# Mutations in a minibinder directed at RecR

The target was recombination protein RecR from Parabacteroides distasonis.

Target sequence: MNQRYPSALLENAVNELASLPGVGRKTALRLALYMLRRDVGYTENFAAALVALRRDVKYCKVCHNICDDEVCSICANPSRDHSLVCVVENIKEVMAIENTGQFRGVYHVLGGIISPMDGIGPGDLRIDSLVRRVAEGEVKEIILALSTTMEGDTTNFFIYRKLSGYDVRISVIARGVSIGDEIEYADEITLGRSIINRTEFNLTSSNS

Starting binder sequence: DEEEREERREEYLKVFDELLEELEEMMEEMEEELENEEGNREEAREEMRMMRRLLRRIRQQYMRILRARQ

Backbone model:
Amino acid sequence: MNQRYPSALLENAVNELASLPGVGRKTALRLALYMLRRDVGYTENFAAALVALRRDVKYCKVCHNICDDEVCSICANPSRDHSLVCVVENIKEVMAIENTGQFRGVYHVLGGIISPMDGIGPGDLRIDSLVRRVAEGEVKEIILALSTTMEGDTTNFFIYRKLSGYDVRISVIARGVSIGDEIEYADEITLGRSIINRTEFNLTSSNS
Amino acid sequence: DEEEREERREEYLKVFDELLEELEEMMEEMEEELENEEGNREEAREEMRMMRRLLRRIRQQYMRILRARQ
């Protein structure tokens, strides 16, 4: 019953903080009161960083990874193997795979997986841009590093079908990652081994 | 709104119908190759098992769309 706030300013700040996933109203209140103990400059810098992120962040025009420029530092790096593209759901997977130190190729970030329950169809994903990227002829191999869920398997097959008319090898990360596990929860050693030991995704041996 | 949800449902069903049809055609071709060729049976069996698993999982998603009101 003591949810009444002595100030509309405090209540509004708490409401905004509590809108974040995993942040309850008690935690939001603690965070708001902490900010009040700091000087105004702290809060101004905090707010400016969030606003700049939301307004000014860019997505690589090649792979759609988050970056500060038109092309991300990975795609712009000539030492990377640009013929080898690892397809991931989200930015977090790029970060996780990079942390292994085991991957020398470049990425393609789909922005999700096909998920009817979440209202995500193929047109909501960066699949058409992946196909165009392969059609340009530089890509020789696609590594599918999506969830091993039903949705991930469906998305893998959809991408496989879309790429069937192109001369490109398609592989999936190795079986070291448990079925149903999200790739972001795999440890670095397991993830690195899965990329190294990837399995060719070929559904028709007669075309080999 | 309701019209938009129905359009997306139809879009999903069309995508899944195409995936299922294509996968079934690929499996039929593989079965014919298995009947006519002996030298690559182990690889063909693994590919067939993978295709059957995919078929089951895609069918399950298709049935969820048909049954669930979303």

All structures and binding outcomes described here were computed by a predictive model, not measured.

1. The mutation L55M ranked about level with the starting sequence, which remained the working design. Neither leucine nor methionine at this position on the binder's second helix made steady contact with RecR. Contacts gained elsewhere, including one between binder Leu54 and target Phe157, brought no evident advantage.

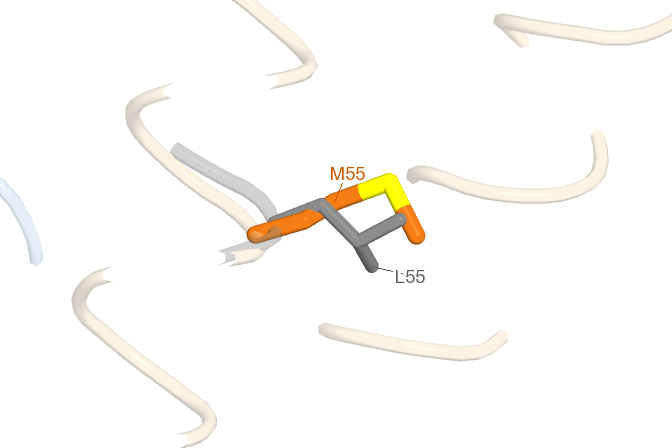
L55M is shown with the old side chain in gray and the new in orange, with no target residue (blue in other close-ups) near enough to draw. These views use one predicted model apiece and draw its polar contacts as dashes; some don't hold up in repeat predictions, and the text doesn't count them.

2. A candidate combining M30P and E47L ranked worse and was dropped. Binder Met30 and Glu47 had only grazed the target's C-terminal loop, around Leu203 and Ser205, and the mutant could not be placed with confidence. Proline may have disrupted the first helix, although neither mutation was tested alone.

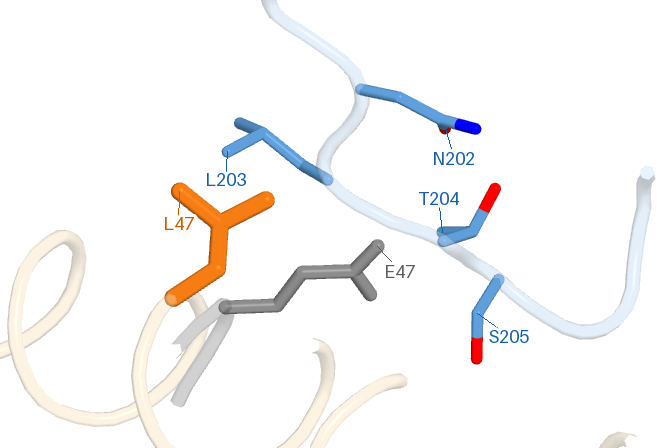
E47L is overlaid on the earlier pose beside target Asn202, Leu203, Thr204 and Ser205.

3. M26Q left the ranking essentially unchanged and was not retained. Met26, on the binder's first helix, had rested against target Phe157 and Leu203, whereas glutamine met target Phe158 in a different binding pose. The tie therefore did not show that a polar residue suited the original hydrophobic site.

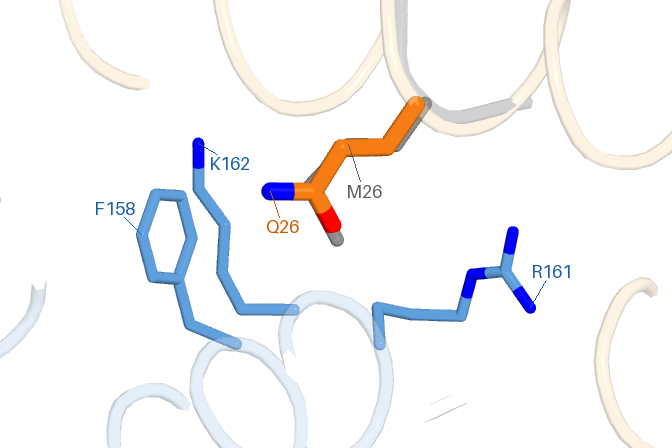
M26Q is shown near target Phe158, Arg161 and Lys162, with the old binder overlaid on the new pose.

4. Together, Y12D and E47F were predicted to impair binding and were discarded. Binder Tyr12 had covered target Pro116 and the Gly119–Gly121 loop, hydrogen-bonding to the loop's backbone. No reliable pose emerged for the mutant. Exchanging that ring for a short, charged group was a plausible cause, though the bulky phenylalanine at binder position 47 may have contributed.

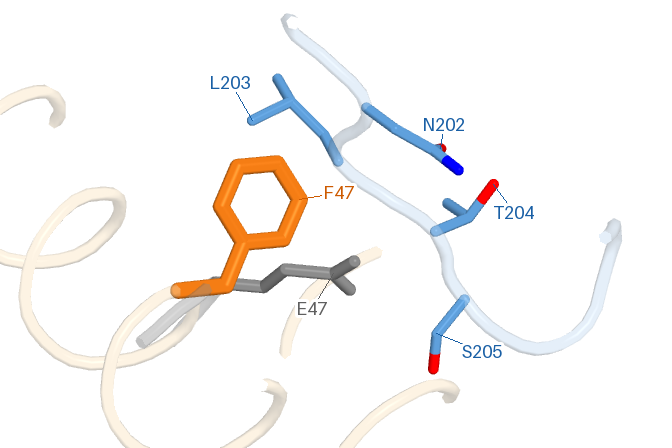
E47F is superimposed on the earlier pose next to target Asn202 through Ser205.

5. E47Q came out ahead in the prediction and became the working design. Where glutamate had merely brushed the target's C-terminal loop, binder Gln47 formed hydrogen bonds to the backbone of target Asn202 and Thr204. An amide can donate as well as accept hydrogen bonds, which probably made it a better backbone partner than a carboxylate.

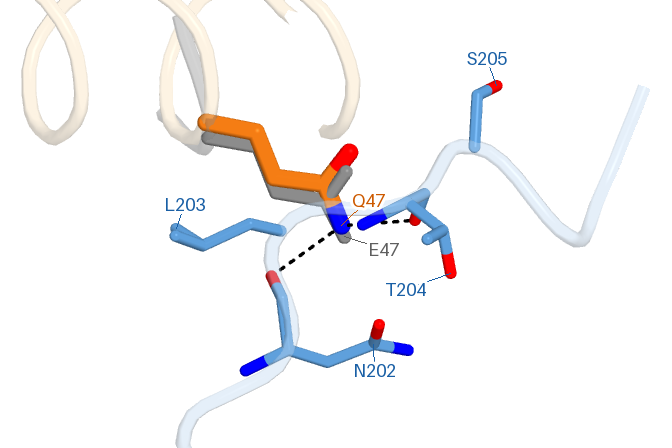
E47Q is shown with target Asn202, Leu203, Thr204 and Ser205.

6. The pair E33K and Q61N came out behind in the prediction and was set aside. Binder residue 33 stayed at the fringe of target Ser205. Binder Asn61 preserved glutamine's contact with target Met150 and its hydrogen bond to Thr154, but no longer lay against Glu151. Its shorter reach may have mattered, although the charge reversal at position 33 could not be excluded.

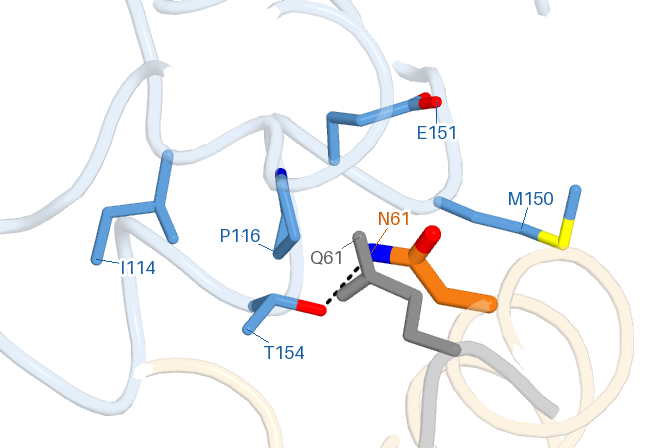
Q61N is shown among target Met150, Glu151 and Thr154.

7. With E22I, the candidate was expected to be a weaker binder and was not kept. Binder Glu22 had formed a salt bridge with target Arg161; isoleucine instead touched target Phe158 in an altered pose. A branched hydrophobic side chain here may have encouraged a less favorable arrangement.

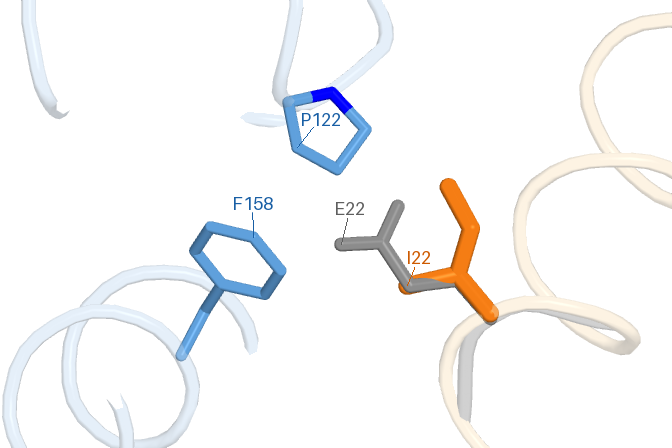
E22I appears near target Pro122 and Phe158, with the old binder superimposed on the new pose.

8. Y12F with E22S ranked far better, and both joined E47Q in the working design. Binder Phe12 still covered target Pro116 and Gly119–Gly121, without tyrosine's hydrogen bonds. Binder Ser22 touched target Arg161 without a salt bridge, and binder Gln61 lost its packing against target Glu151. The hydroxyl and salt bridge were thus dispensable in this combination, but the contacts did not explain the large gain, and neither mutation could be credited alone.

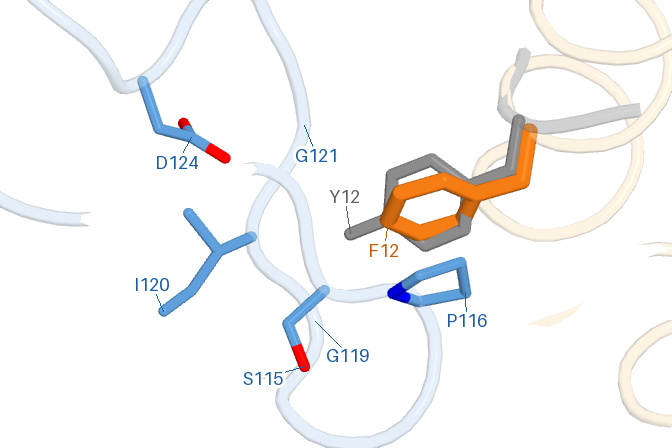
Y12F is shown against target Pro116, Gly119, Ile120 and Gly121.

9. A44R and Q61L were jointly predicted to improve binding and were carried forward. Binder Arg44 reached target Ser205, where alanine had made no lasting contact. Binder Leu61 gave up hydrogen bonds to target Met150 and Thr154 and lay against Met150 and Glu151. Binder Ile58 and Arg64 also gained contacts with target Thr154 and Met117, respectively. Better nonpolar packing along the second helix was a possible explanation, but the two contributions were not separated.

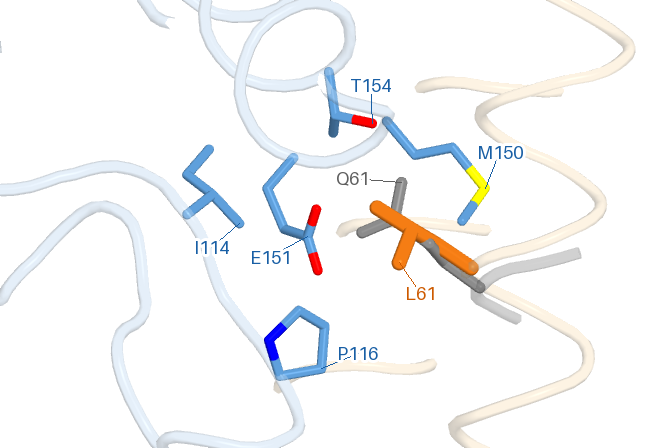
Q61L is shown with target Pro116, Met150, Glu151 and Thr154.

10. Introducing E18S and E33D made little difference to the ranking, so the working design stood. Binder Ser18 hydrogen-bonded to target Arg161, which glutamate had scarcely reached, while binder Ser22 lost its contact with that arginine. These changes may have offset each other. Binder Asp33 maintained glutamate's hydrogen bond to target Ser205.

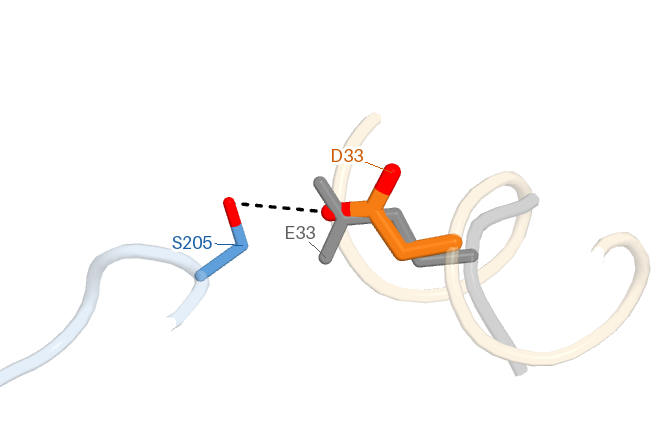
E33D is shown beside target Ser205.

11. The candidate carrying R64E and I65L ranked worse and was dropped. Binder Arg64 had leaned on target Met117, whereas glutamate only skimmed Met117 and Met150. Binder Leu65 retained the contact with target Pro116, but binder Phe16 lost its contact with target Ile114. Reduced packing, or a negative charge near target Glu151, may have accounted for the pair's decline.

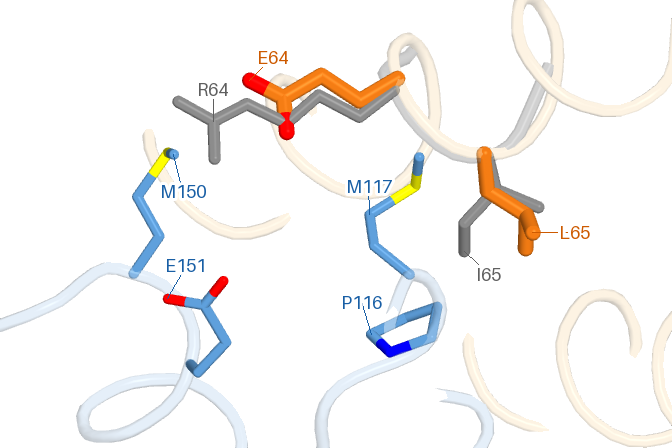
R64E and I65L are shown with target Pro116, Met117, Met150 and Glu151.

12. V15F plus R57H came out roughly even in the prediction and was not adopted. Binder Phe15 added target Ile114 to valine's contacts with Pro122 and Phe158, but neighboring binder Phe16 lost Ile114, suggesting a simple exchange. Binder His57 replaced arginine's salt bridge to target Asp153 with a hydrogen bond, while binder Arg53 took over the hydrogen bond to the backbone of target Thr148.

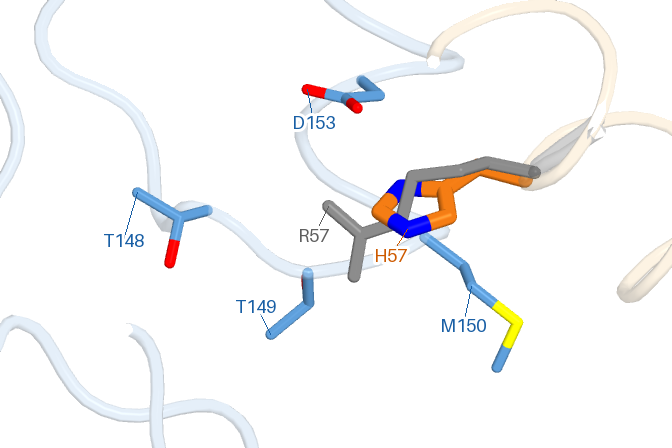
R57H is shown with target Thr148, Thr149, Met150 and Asp153.

13. Pairing R57H with A68M gave no clear change in predicted binding, and neither was kept. Binder His57 again contacted target Met150 and Asp153. Near the end of the second helix, binder Met68 settled against target Met117, which alanine had hardly touched, but this peripheral contact apparently added little.

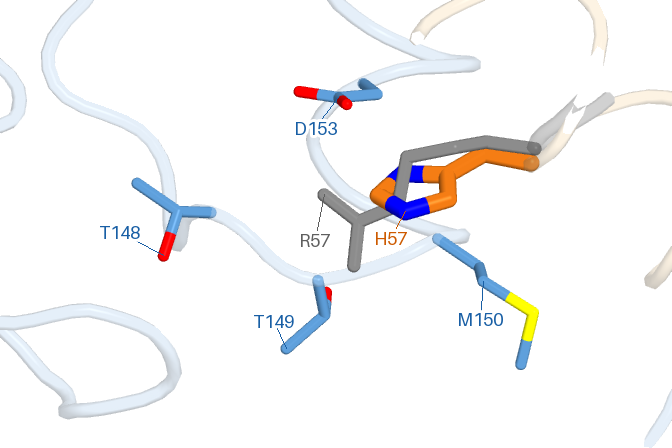
Target Thr148, Thr149, Met150 and Asp153 are drawn around R57H.

14. L54K ranked far worse and was discarded. Binder Leu54 had nestled against target Asp153 and Phe201, and with lysine the complex had no dependable pose. Although the aspartate offered a potential charge partner, the cost of burying a charged amine in largely hydrophobic surroundings probably dominated.

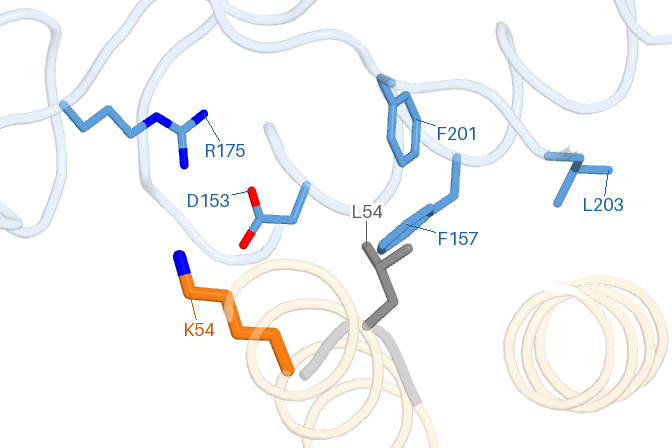
L54K is shown amid target Asp153, Phe157, Arg175, Phe201 and Leu203.

15. On its own, R57H ranked on a par with the working design, which kept arginine. Binder His57 lost the contacts with target Thr148 and Thr149 but still touched Met150 and hydrogen-bonded to Asp153. As in both paired candidates, a hydrogen bond to this aspartate seemed an adequate substitute for the salt bridge.

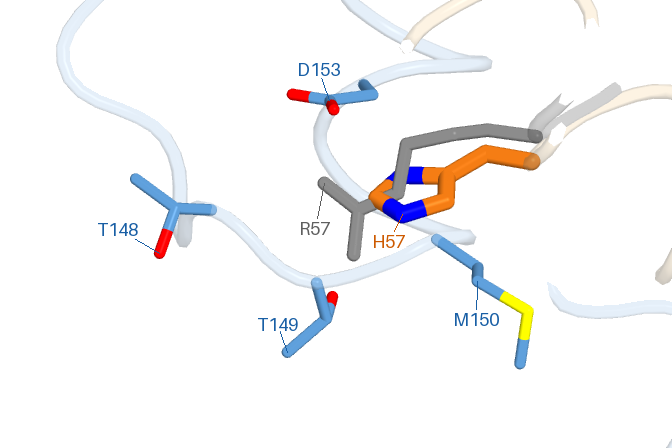
R57H appears alongside target Thr148, Thr149, Met150 and Asp153.

16. E29Q was predicted to leave binding much as it was and was not carried forward. Neither side chain at this position on the binder's first helix engaged RecR consistently, so removing the charge presumably had little bearing on the interface.

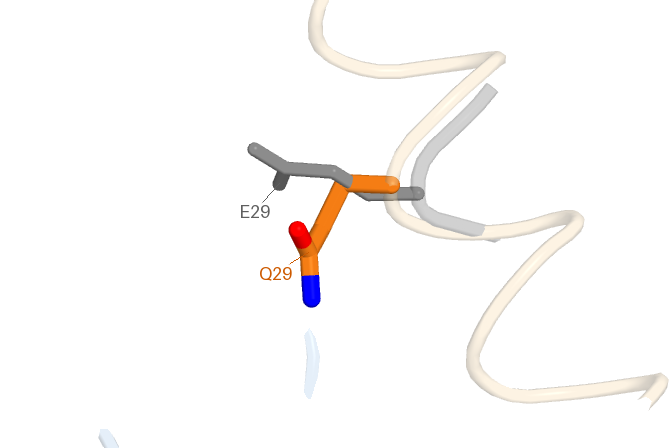
E29Q is shown with no target residue close enough to draw.

17. With L19R and E33V, the candidate was expected to be a far weaker binder and was dropped. Binder Leu19 had sat against target Phe157, Phe158 and Arg161, and binder Glu33 had hydrogen-bonded to target Ser205. The mutant's placement was uncertain. Arginine probably suited this aromatic, positively bordered patch poorly, though valine's inability to form a side-chain hydrogen bond may also have counted.

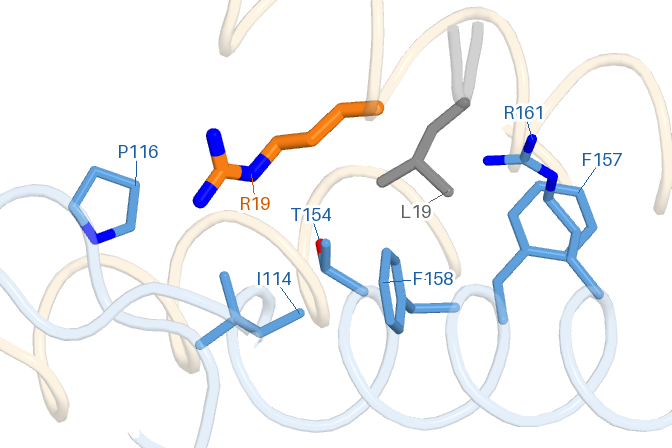
L19R is overlaid on the earlier pose near target Phe157, Phe158 and Arg161.

The best design overall was candidate 9, which carried Y12F, E22S, A44R, E47Q and Q61L. It ranked far better than the starting binder, and its interface was predicted with confidence.

Final binder sequence: DEEEREERREEFLKVFDELLESLEEMMEEMEEELENEEGNREERREQMRMMRRLLRRIRQLYMRILRARQ

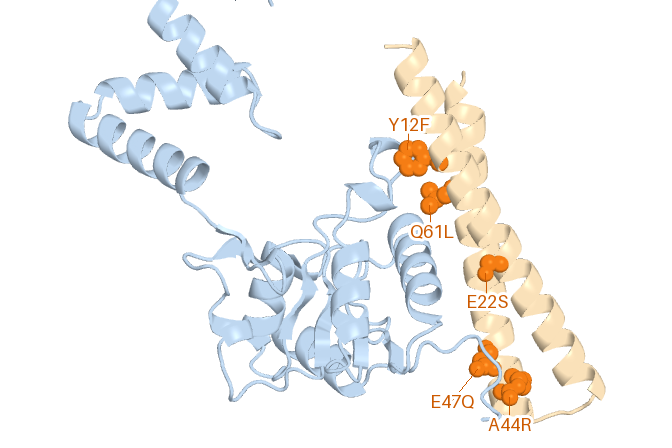
The final complex is shown with the target in pale blue, the binder in pale orange and the side chains that differ from the start as orange spheres.

Taken together, the predictions favored a hydrophobic binder face with polar contacts at its edges. On the first helix, binder Phe12 and Phe16 covered the region around target Pro116, while binder Val15, Leu19, Leu23 and Met26 lined target Phe157 and Phe158. On the second, binder Met50, Met51 and Leu54 met the patch formed by target Phe201 and Leu203. The favored polar partners were glutamine at binder position 47, for the target's C-terminal backbone, and arginine or histidine at 57, for target Asp153. Only E47Q was isolated as a predicted gain; binder Phe12 with Ser22, and Arg44 with Leu61, were favored as pairs.

The predictions argued most strongly against charge within the hydrophobic face, directly at binder position 54 and, through paired mutations, at 12 and 19. They also disfavored isoleucine at 22 and, less conclusively, proline at 30, asparagine at 61 and glutamate at 64.